# Changing a minibinder against ribosomal protein uS2

The target is the bacterial small ribosomal subunit protein uS2.

Target sequence: MMELSIVEFFEAGVHFGHKTRFWNPQMGQYIYQSRQGLHVIDLEQTIEQFSKALEFLGQLVLNGGRVIIVGTKWVAQQQVKETAVALDIPYVNYRWPGGMLTNFKTIRQSIKRLLELEDVLENQSATLKTKKERLQLEREVARLEQSFGGIKKMNTLPDAVIVLDVGNEKNAVKEANKLGIPVIGIVDTNNSPDGIDYLIPGNDDSYSAIKLYLKLFAEVIEEARRRRPDDADETVAVDAEHAVKIVRKSRKSSQPKKPIASSEADQAKPVEEPKEEKKEKKQVAKTEKKIEEKKKVVAKPKTTKKVSEK

Starting binder: QKFDPKEIIKELEEKYKGDYEKMLKELVKLYKKYEKIYKGNPELKEEFKEFKKVFIEFYYEVLEKKLEQ

Modelled complex:
């Protein structure tokens, strides 16, 4: 487990929240103090929450899970791209296309179109008869690249979503929640924690803060990848409860029919062991509303350090 | 040497009295110095917890004073 140093968070300005009048009361438990109209975030809680998020992320990646990084605010755009490219993971750093997760089939068609148009421009330029035709194609490619450039290699839905500003990326959070995909999110004092499975209280406007978050995510992902057994893909079936299936790596393909308990290492998934899943599904289906566990997290009234407004 | 975090922080406070921005910067340097010492000696784990607690409380205290300016 990576050990987090609180001074790195102080140096990065993670503790500087938003102006007090824009705060979300559900974030009150994470506020240390309020001065000069600014909420100061309690970094001890940030580190505790970040450690939990990093532990989840590390276990996910160790088991072959896939993650996508989302940060479209201008201060995050370049950093998200650089981090994701270095890690070779999907990202969205300019614009989240509607239906990215909930209508992934259509998104794959848009990715295919982007790749086809790029091929035409690079390898089939002789088929472009006029300057107008070429210019229009270049504009279309540029437009598609803004939304889909970071997901060109994404063939399946991610197993988790990392969001650098939950308030700016509400659509990504909403889609992930609808599909039951865990969300790791940076939540500033003016944002709602609803729908964030691994909430990290922190500054979402500082270049330095975002750099620190991405550094920590990258370190955990890289460490988890180094620790994966070489034959882990063939034994992943043991983690069949994983929502998306950590089936053997060749699962990018194989869909064998039948469940062979643990004896066949490359068995697809046993049909969700009914009992356990039924219990969880029953609880979720029982409320069917949006996300009720997030509502319970909200009730935190106690011992909030009293905040002087102003 | 002595690992009395309250005394060490008090000396820093007297040295930079009134310059809260500089005090915060020196607090970070001080913490990094002692963090290395404690990490090099796993047997000092409990002492490090106490140092960390005192440091965090004082850091926020100084930050509060800086923001009041």
């Amino acid at each position: 487990m990576m050990e987090l140093s609180i001074v790195e968070f102080f140096e990065a300005g993670v503790h500087f929240g938003h102006k007090t009048r824009f705060w979300n009361p559900q974030m009150g438990q994470y506020i240390y103090q309020s001065r000069q109209g600014l909420h100061v975030i309690d970094l001890e809680q940030t580190i505790e929450q970040f450690s939990k998020a990093l532990e989840f992320l590390g276990q996910l990646v160790l088991n072959g899970g896939r993650v996508i990084i989302v940060g479209t605010k201008w201060v995050a755009q370049q950093q998200v791209k650089e981090t994701a490219v270095a890690l070779d993971i999907p990202y969205v750093n300019y614009r989240w296309p509607g239906g990215m997760l909930t209508n992934f089939k259509t998104i794959r068609q848009s990715i295919k179109r982007l790749l086809e148009l790029e091929d035409v421009l690079e390898n089939q330029s002789a088929t472009l008869k006029t300057k107008k035709e070429r210019l229009q194609l270049e504009r279309e490619v540029a437009r598609l690249e803004q939304s889909f450039g970071g997901i060109k290699k994404m063939n399946t839905l991610p197993d988790a979503v990392i969001v650098l500003d939950v308030g700016n990326e509400k659509n990504a959070v909403k889609e992930a929640n609808k599909l039951g995909i865990p969300v790791i999110g940076i939540v500033d004092t003016n944002n709602s924690p609803d729908g964030i499975d691994y909430l990290i209280p922190g500054n979402d406007d500082s270049y330095s803060a975002i750099k620190l978050y991405l550094k920590l995510f990258a370190e955990v992902i890289e460490e988890a990848r180094r620790r994966r057994p070489d034959d882990a893909d063939e034994t992943v079936a043991v983690d069949a409860e994983h929502a998306v299936k950590i089936v053997r790596k060749s699962r990018k393909s194989s869909q064998p029919k039948k469940p062979i308990a643990s004896s066949e290492a490359d068995q697809a998934k046993p049909v969700e062991e009914p009992k356990e899943e039924k219990k969880e599904k029953k609880q979720v289906a029982k409320t069917e509303k949006k996300i009720e566990e997030k509502k319970k997290v909200v009730a935190k009234p106690k011992t909030t350090k009293k905040v002087s407004e102003k | 040497q002595k690992f009395d975090p309250k005394e060490i922080i008090k000396e820093l406070e007297e040295k930079y009295k009134g310059d809260y921005e500089k005090m915060l910067k020196e607090l970070v340097k001080l913490y990094k110095k002692y963090e290395k010492i404690y990490k090099g000696n796993p047997e000092l784990k409990e002492e490090f917890k106490e140092f960390k607690k005192v440091f965090i409380e004082f850091y926020y205290e100084v930050l509060e004073k800086k923001l009041e300016q």

Every structure and binding outcome here is a computed prediction, not a measurement.

## Y to Q at position 59

Statement: this change would impair recognition of the target. True?

Prediction: True, recognition would be impaired. Binder Y59, on helix 3, rests against target F10. With Q the complex cannot be modeled reliably, suggesting that a polar amide is a poor substitute for the ring. The starting design remains the running best.

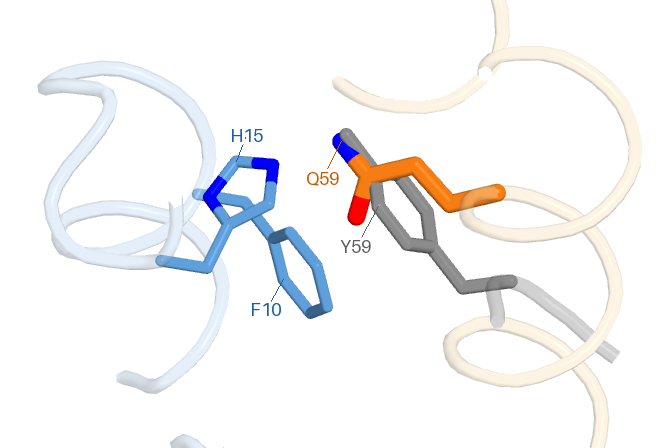
Y to Q at position 59 near target F10 and H15, with the old side chain gray, the new one orange and target residues blue. Each close-up shows one of several predicted models, with close polar atoms joined by dashes; only those that persist from model to model count as bonds in the text.

## K to L at position 32

Is this change likely to hurt the interaction?

Prediction: Yes, it likely hurts. Binder K32, on helix 2, lies against target V7 and forms a salt bridge with target E11. L is hydrophobic but cannot pair with a charge, which may explain why the mutant has no dependable pose.

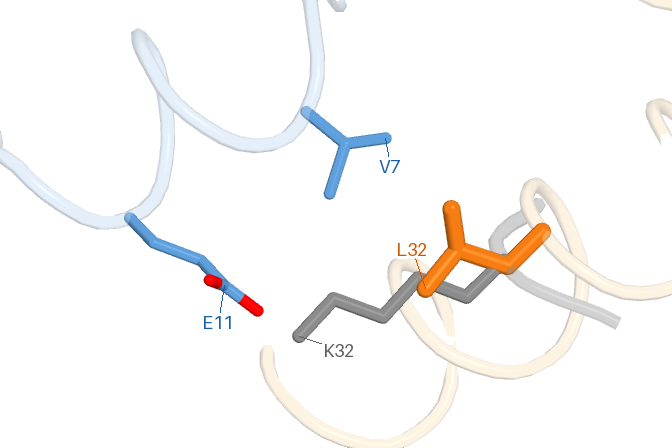
K to L at position 32, beside target V7 and E11.

## K to M at position 32

For this mutant, which way does binding move, if at all?

Prediction: Downward. M resembles K in length and flexibility, yet the binder's placement becomes uncertain. The missing positive charge opposite target E11 is again a plausible cause.

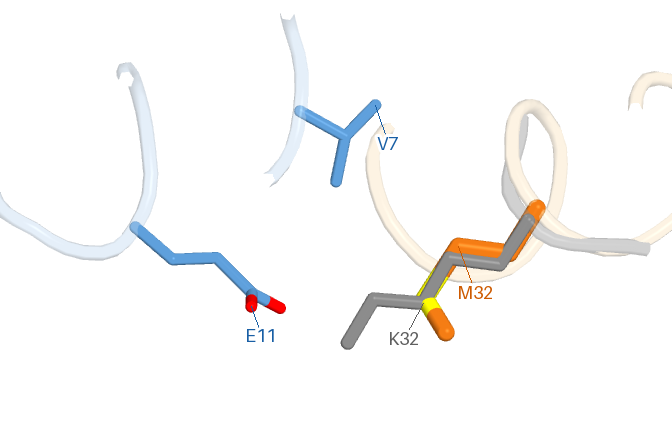
K to M at position 32, beside target V7 and E11.

## Y to V at position 31, K to Y at 39, Y to I at 60

Quick check on these changes together: gain, loss, or wash?

Prediction: Loss. In the running best, binder Y31 contacts target I6 and V7, while binder K39 pairs with target E3. Binder Y60 nestles among target F10, Y32 and V40 and hydrogen-bonds to the backbone of I41 and L43. The mutant has no reliable pose, and no single change can be blamed.

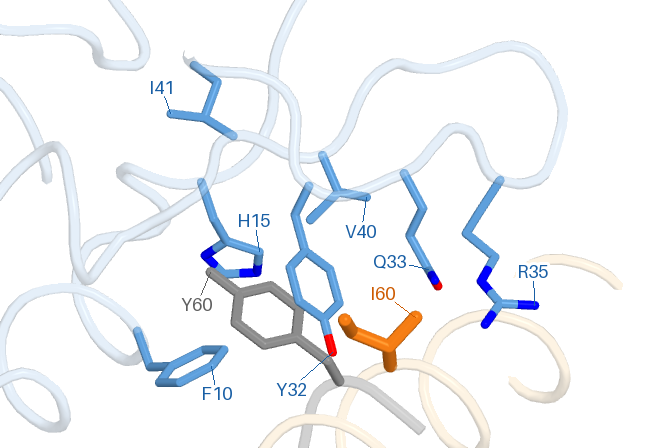
Y to I at position 60, with target residues including F10, Y32, V40 and I41.

## Y to W at position 59

Statement: this change would impair recognition. True?

Prediction: True, recognition would suffer. W still offers a ring where binder Y59 meets target F10, but no trustworthy arrangement emerges. Since Q also fares worse, size and shape may matter alongside aromatic character.

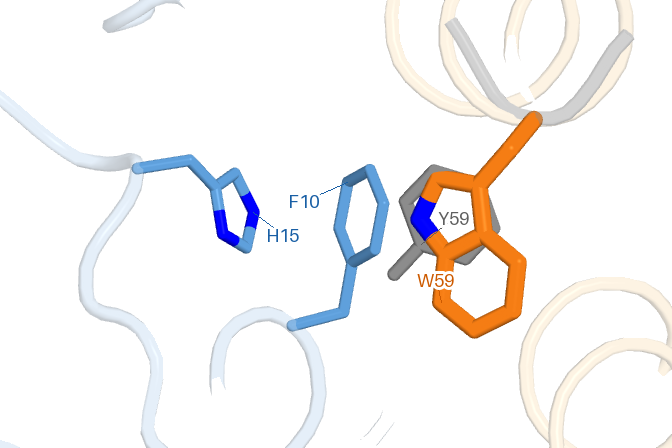
Y to W at position 59, near target F10 and H15.

## K to E at position 39

Could you say whether this change is likely to hurt the interaction?

Prediction: No, it probably stays about the same. The salt bridge from helix 2 to target E3 disappears, and binder E39 finds no lasting partner. That bridge seems dispensable here. The starting design stays the running best.

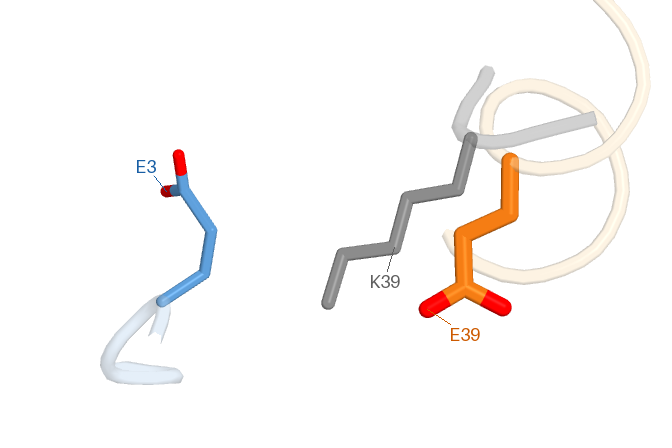
K to E at position 39, near target E3.

## E to D at position 68

For this mutant, give the direction of any shift in binding.

Prediction: Upward, binding improves. Binder E68, at the end of helix 3, lies along target R35 and forms a salt bridge with it. The shorter D keeps the charge but only grazes target R35 and Q36, so the contacts do not explain the gain. D68 joins the running best.

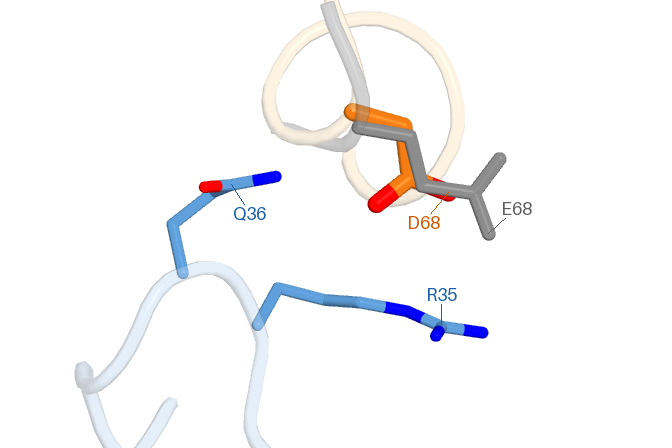
E to D at position 68, beside target R35 and Q36.

## Y to I at position 60

This change on its own: gain, loss, or wash?

Prediction: A large loss. Isoleucine lacks both the ring that fits among target F10, Y32 and V40 and a hydroxyl for the backbone of target I41 and L43. The binder can no longer be placed with confidence, suggesting that Y60 is an anchor.

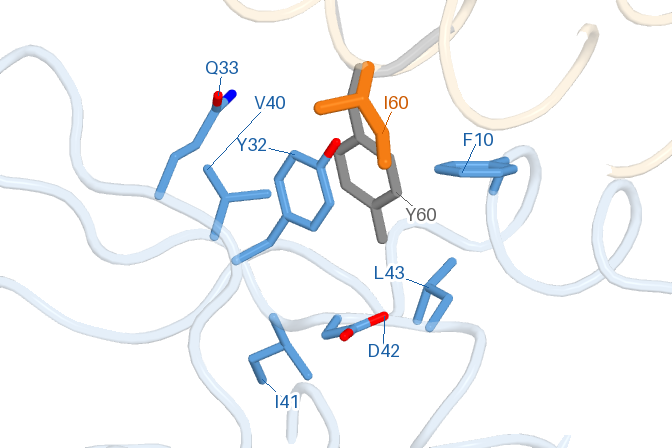
Y to I at position 60, overlaid on the earlier pose, with target residues including F10, Y32, V40, I41 and L43.

## K to N at position 32

Statement: this change would impair recognition of the target. True?

Prediction: True, and severely. No convincing pose is found. Short and neutral, N probably gives up both the nonpolar contact with target V7 and the salt bridge to target E11.

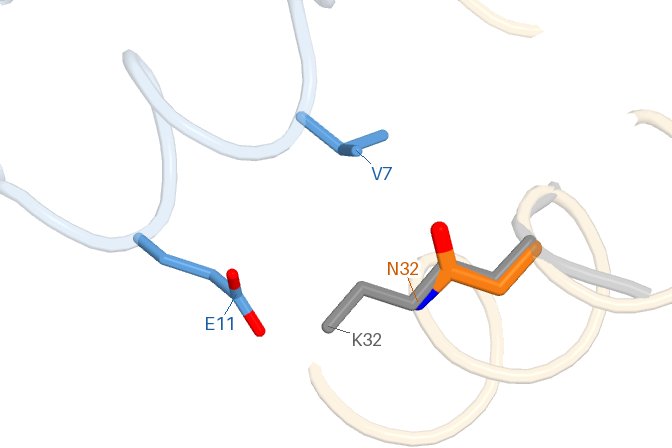
K to N at position 32, overlaid on the earlier pose beside target V7 and E11.

## E to K at position 35

Would you expect this change to hurt the interaction?

Prediction: Yes, it likely hurts a great deal. Binder E35, on helix 2, only brushes target S5, and the mutant's pose is unresolved, so contacts explain little. One possibility is that another positive charge between binder K32 and K39 unsettles the helix.

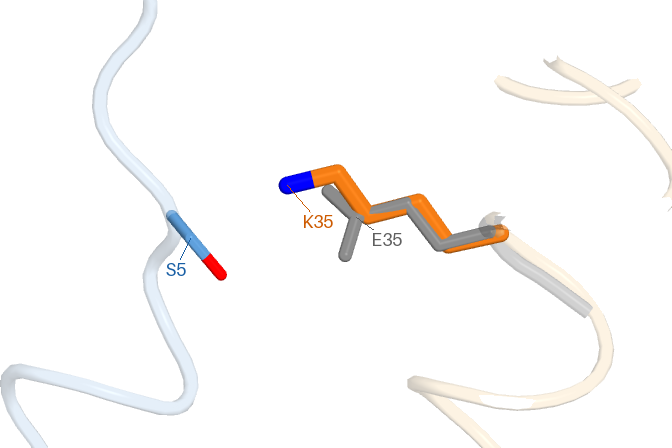
E to K at position 35, overlaid on the earlier pose near target S5.

## F to W at position 55, Y to M at 60, E to Y at 64

For this mutant, which way does binding go, if either?

Prediction: Downward, binding deteriorates. Binder W55 keeps contact with target V7 and F10. Binder M60 still meets target F10, Y32 and V40 but loses the backbone hydrogen bonds. Binder Y64 touches target R35 and V40, without the former salt bridge to R35.

The pose shifts, bringing binder Y31 against target I6 and taking binder L67 off target R35. The lost hydrogen bonds are a plausible cause, though these changes are not tested separately.

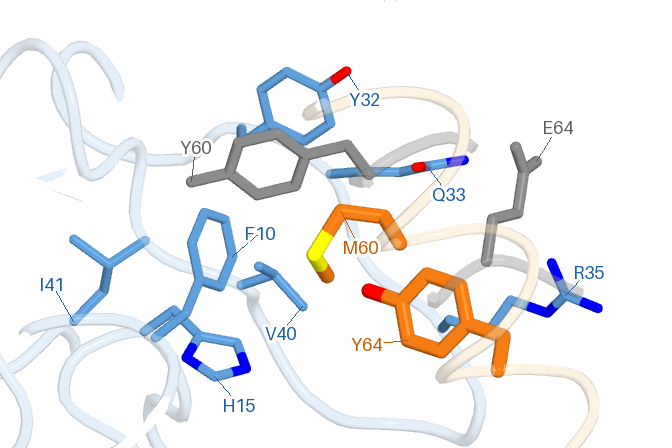
Y to M at position 60 and E to Y at 64, with target residues including F10, Y32, R35 and V40.

## L to K at position 67

Quick check on this change: gain, loss, or wash?

Prediction: A large loss. Binder L67, late in helix 3, leans on target R35, and its backbone hydrogen-bonds to target Q36. K would put a positive charge near that arginine, and repulsion may be why no clear pose remains.

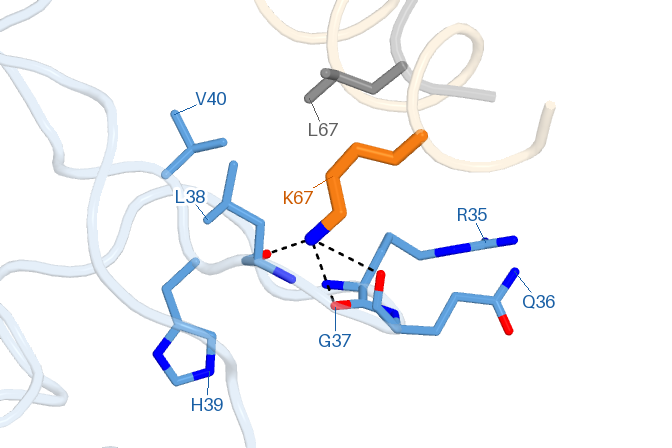
L to K at position 67, with target residues including R35, Q36 and V40.

## E to L at position 64

Statement: this change would impair recognition. True?

Prediction: Not true; recognition would improve. This helix 3 position gives up its salt bridge to target R35, but L lies against both Q33 and R35 of the target. Binder Y31 also gains contact with target I6. Covering the nonpolar stems of polar side chains may be worth more here than pairing charges. L64 is carried forward.

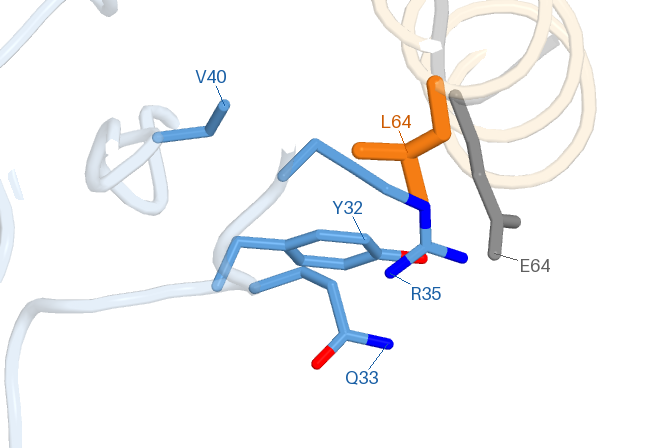
E to L at position 64, among target Y32, Q33, R35 and V40.

## K to F at position 66

Could you say whether this change is likely to hurt the interaction?

Prediction: No, it should help. Binder K66, on helix 3, has no stable target partner. F settles against K294, V297 and V298 on a target helix and makes a backbone hydrogen bond to K294. Binder E21 now meets target V297, and binder L67 contacts and hydrogen-bonds to target K294. The ring appears to extend the interface onto another hydrophobic patch. F66 joins the running best.

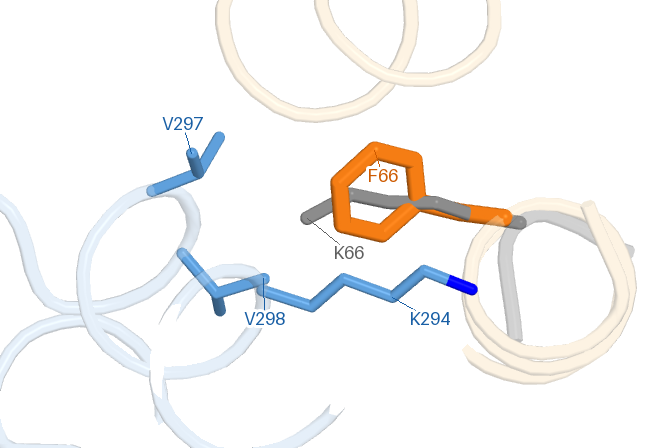
K to F at position 66, with the old binder overlaid on the new pose beside target K294, V297 and V298.

## E to W at position 35, K to H at 52, I to T at 56

For this mutant, indicate the direction of any shift in binding.

Prediction: Upward, binding improves. Binder E35 hydrogen-bonds to target S5 in the running best, whereas W spreads across target E3, L4 and S5. Binder K52 only skims target E3, whereas H contacts target I6 and E44 and hydrogen-bonds to E44. Binder T56 keeps the isoleucine's contacts with those same residues.

Binder Y38 also gains contact and a hydrogen bond with target E3, and binder K39 forms a salt bridge to it. Broader coverage of the target's N-terminal segment may explain the gain, but no single change can take the credit. All three are kept.

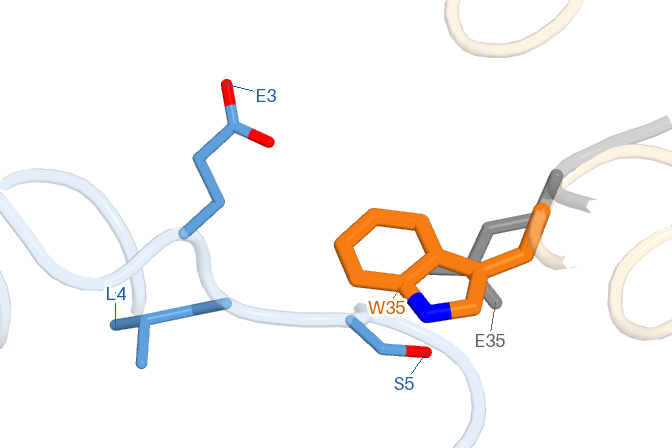
E to W at position 35, beside target E3, L4 and S5.

## The design with W35, H52, T56, L64, F66 and D68

This last mutant is the overall best. It is predicted to bind far better than the start, and its interface is modeled with confidence.

Final binder: QKFDPKEIIKELEEKYKGDYEKMLKELVKLYKKYWKIYKGNPELKEEFKEFHKVFTEFYYEVLLKFLDQ

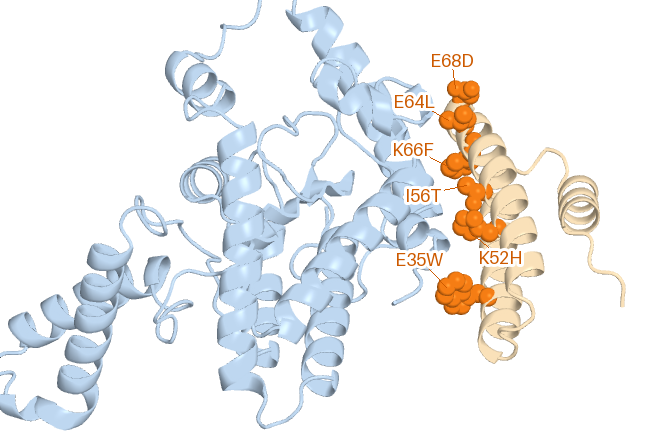
The whole final complex, with the target pale blue, the binder pale orange and side chains that differ from the start as orange spheres.

## What this target wants from a binder

On binder helix 3, the predictions favor Y59 and Y60 against target F10, with Y60 also hydrogen-bonding to the target backbone. They favor leucines at 64 and 67 around target R35, and F66 against target K294, V297 and V298. A short acid suits position 68, which forms a salt bridge with target R35 in the final model.

On helix 2, they favor K32, whose stem meets target V7 and whose charge pairs with target E11. A broad ring at 35 and polar H52 and T56 on helix 3 are favored as a set, covering target E3 through I6 and E44.

The predictions argue against neutral replacements for K32, lysine at 35 or 67, Q or W at 59, and giving up the ring and hydroxyl of Y60. Salt bridges are best judged individually: the one from position 32 appears important, while those from 39 and 64 appear expendable where tested.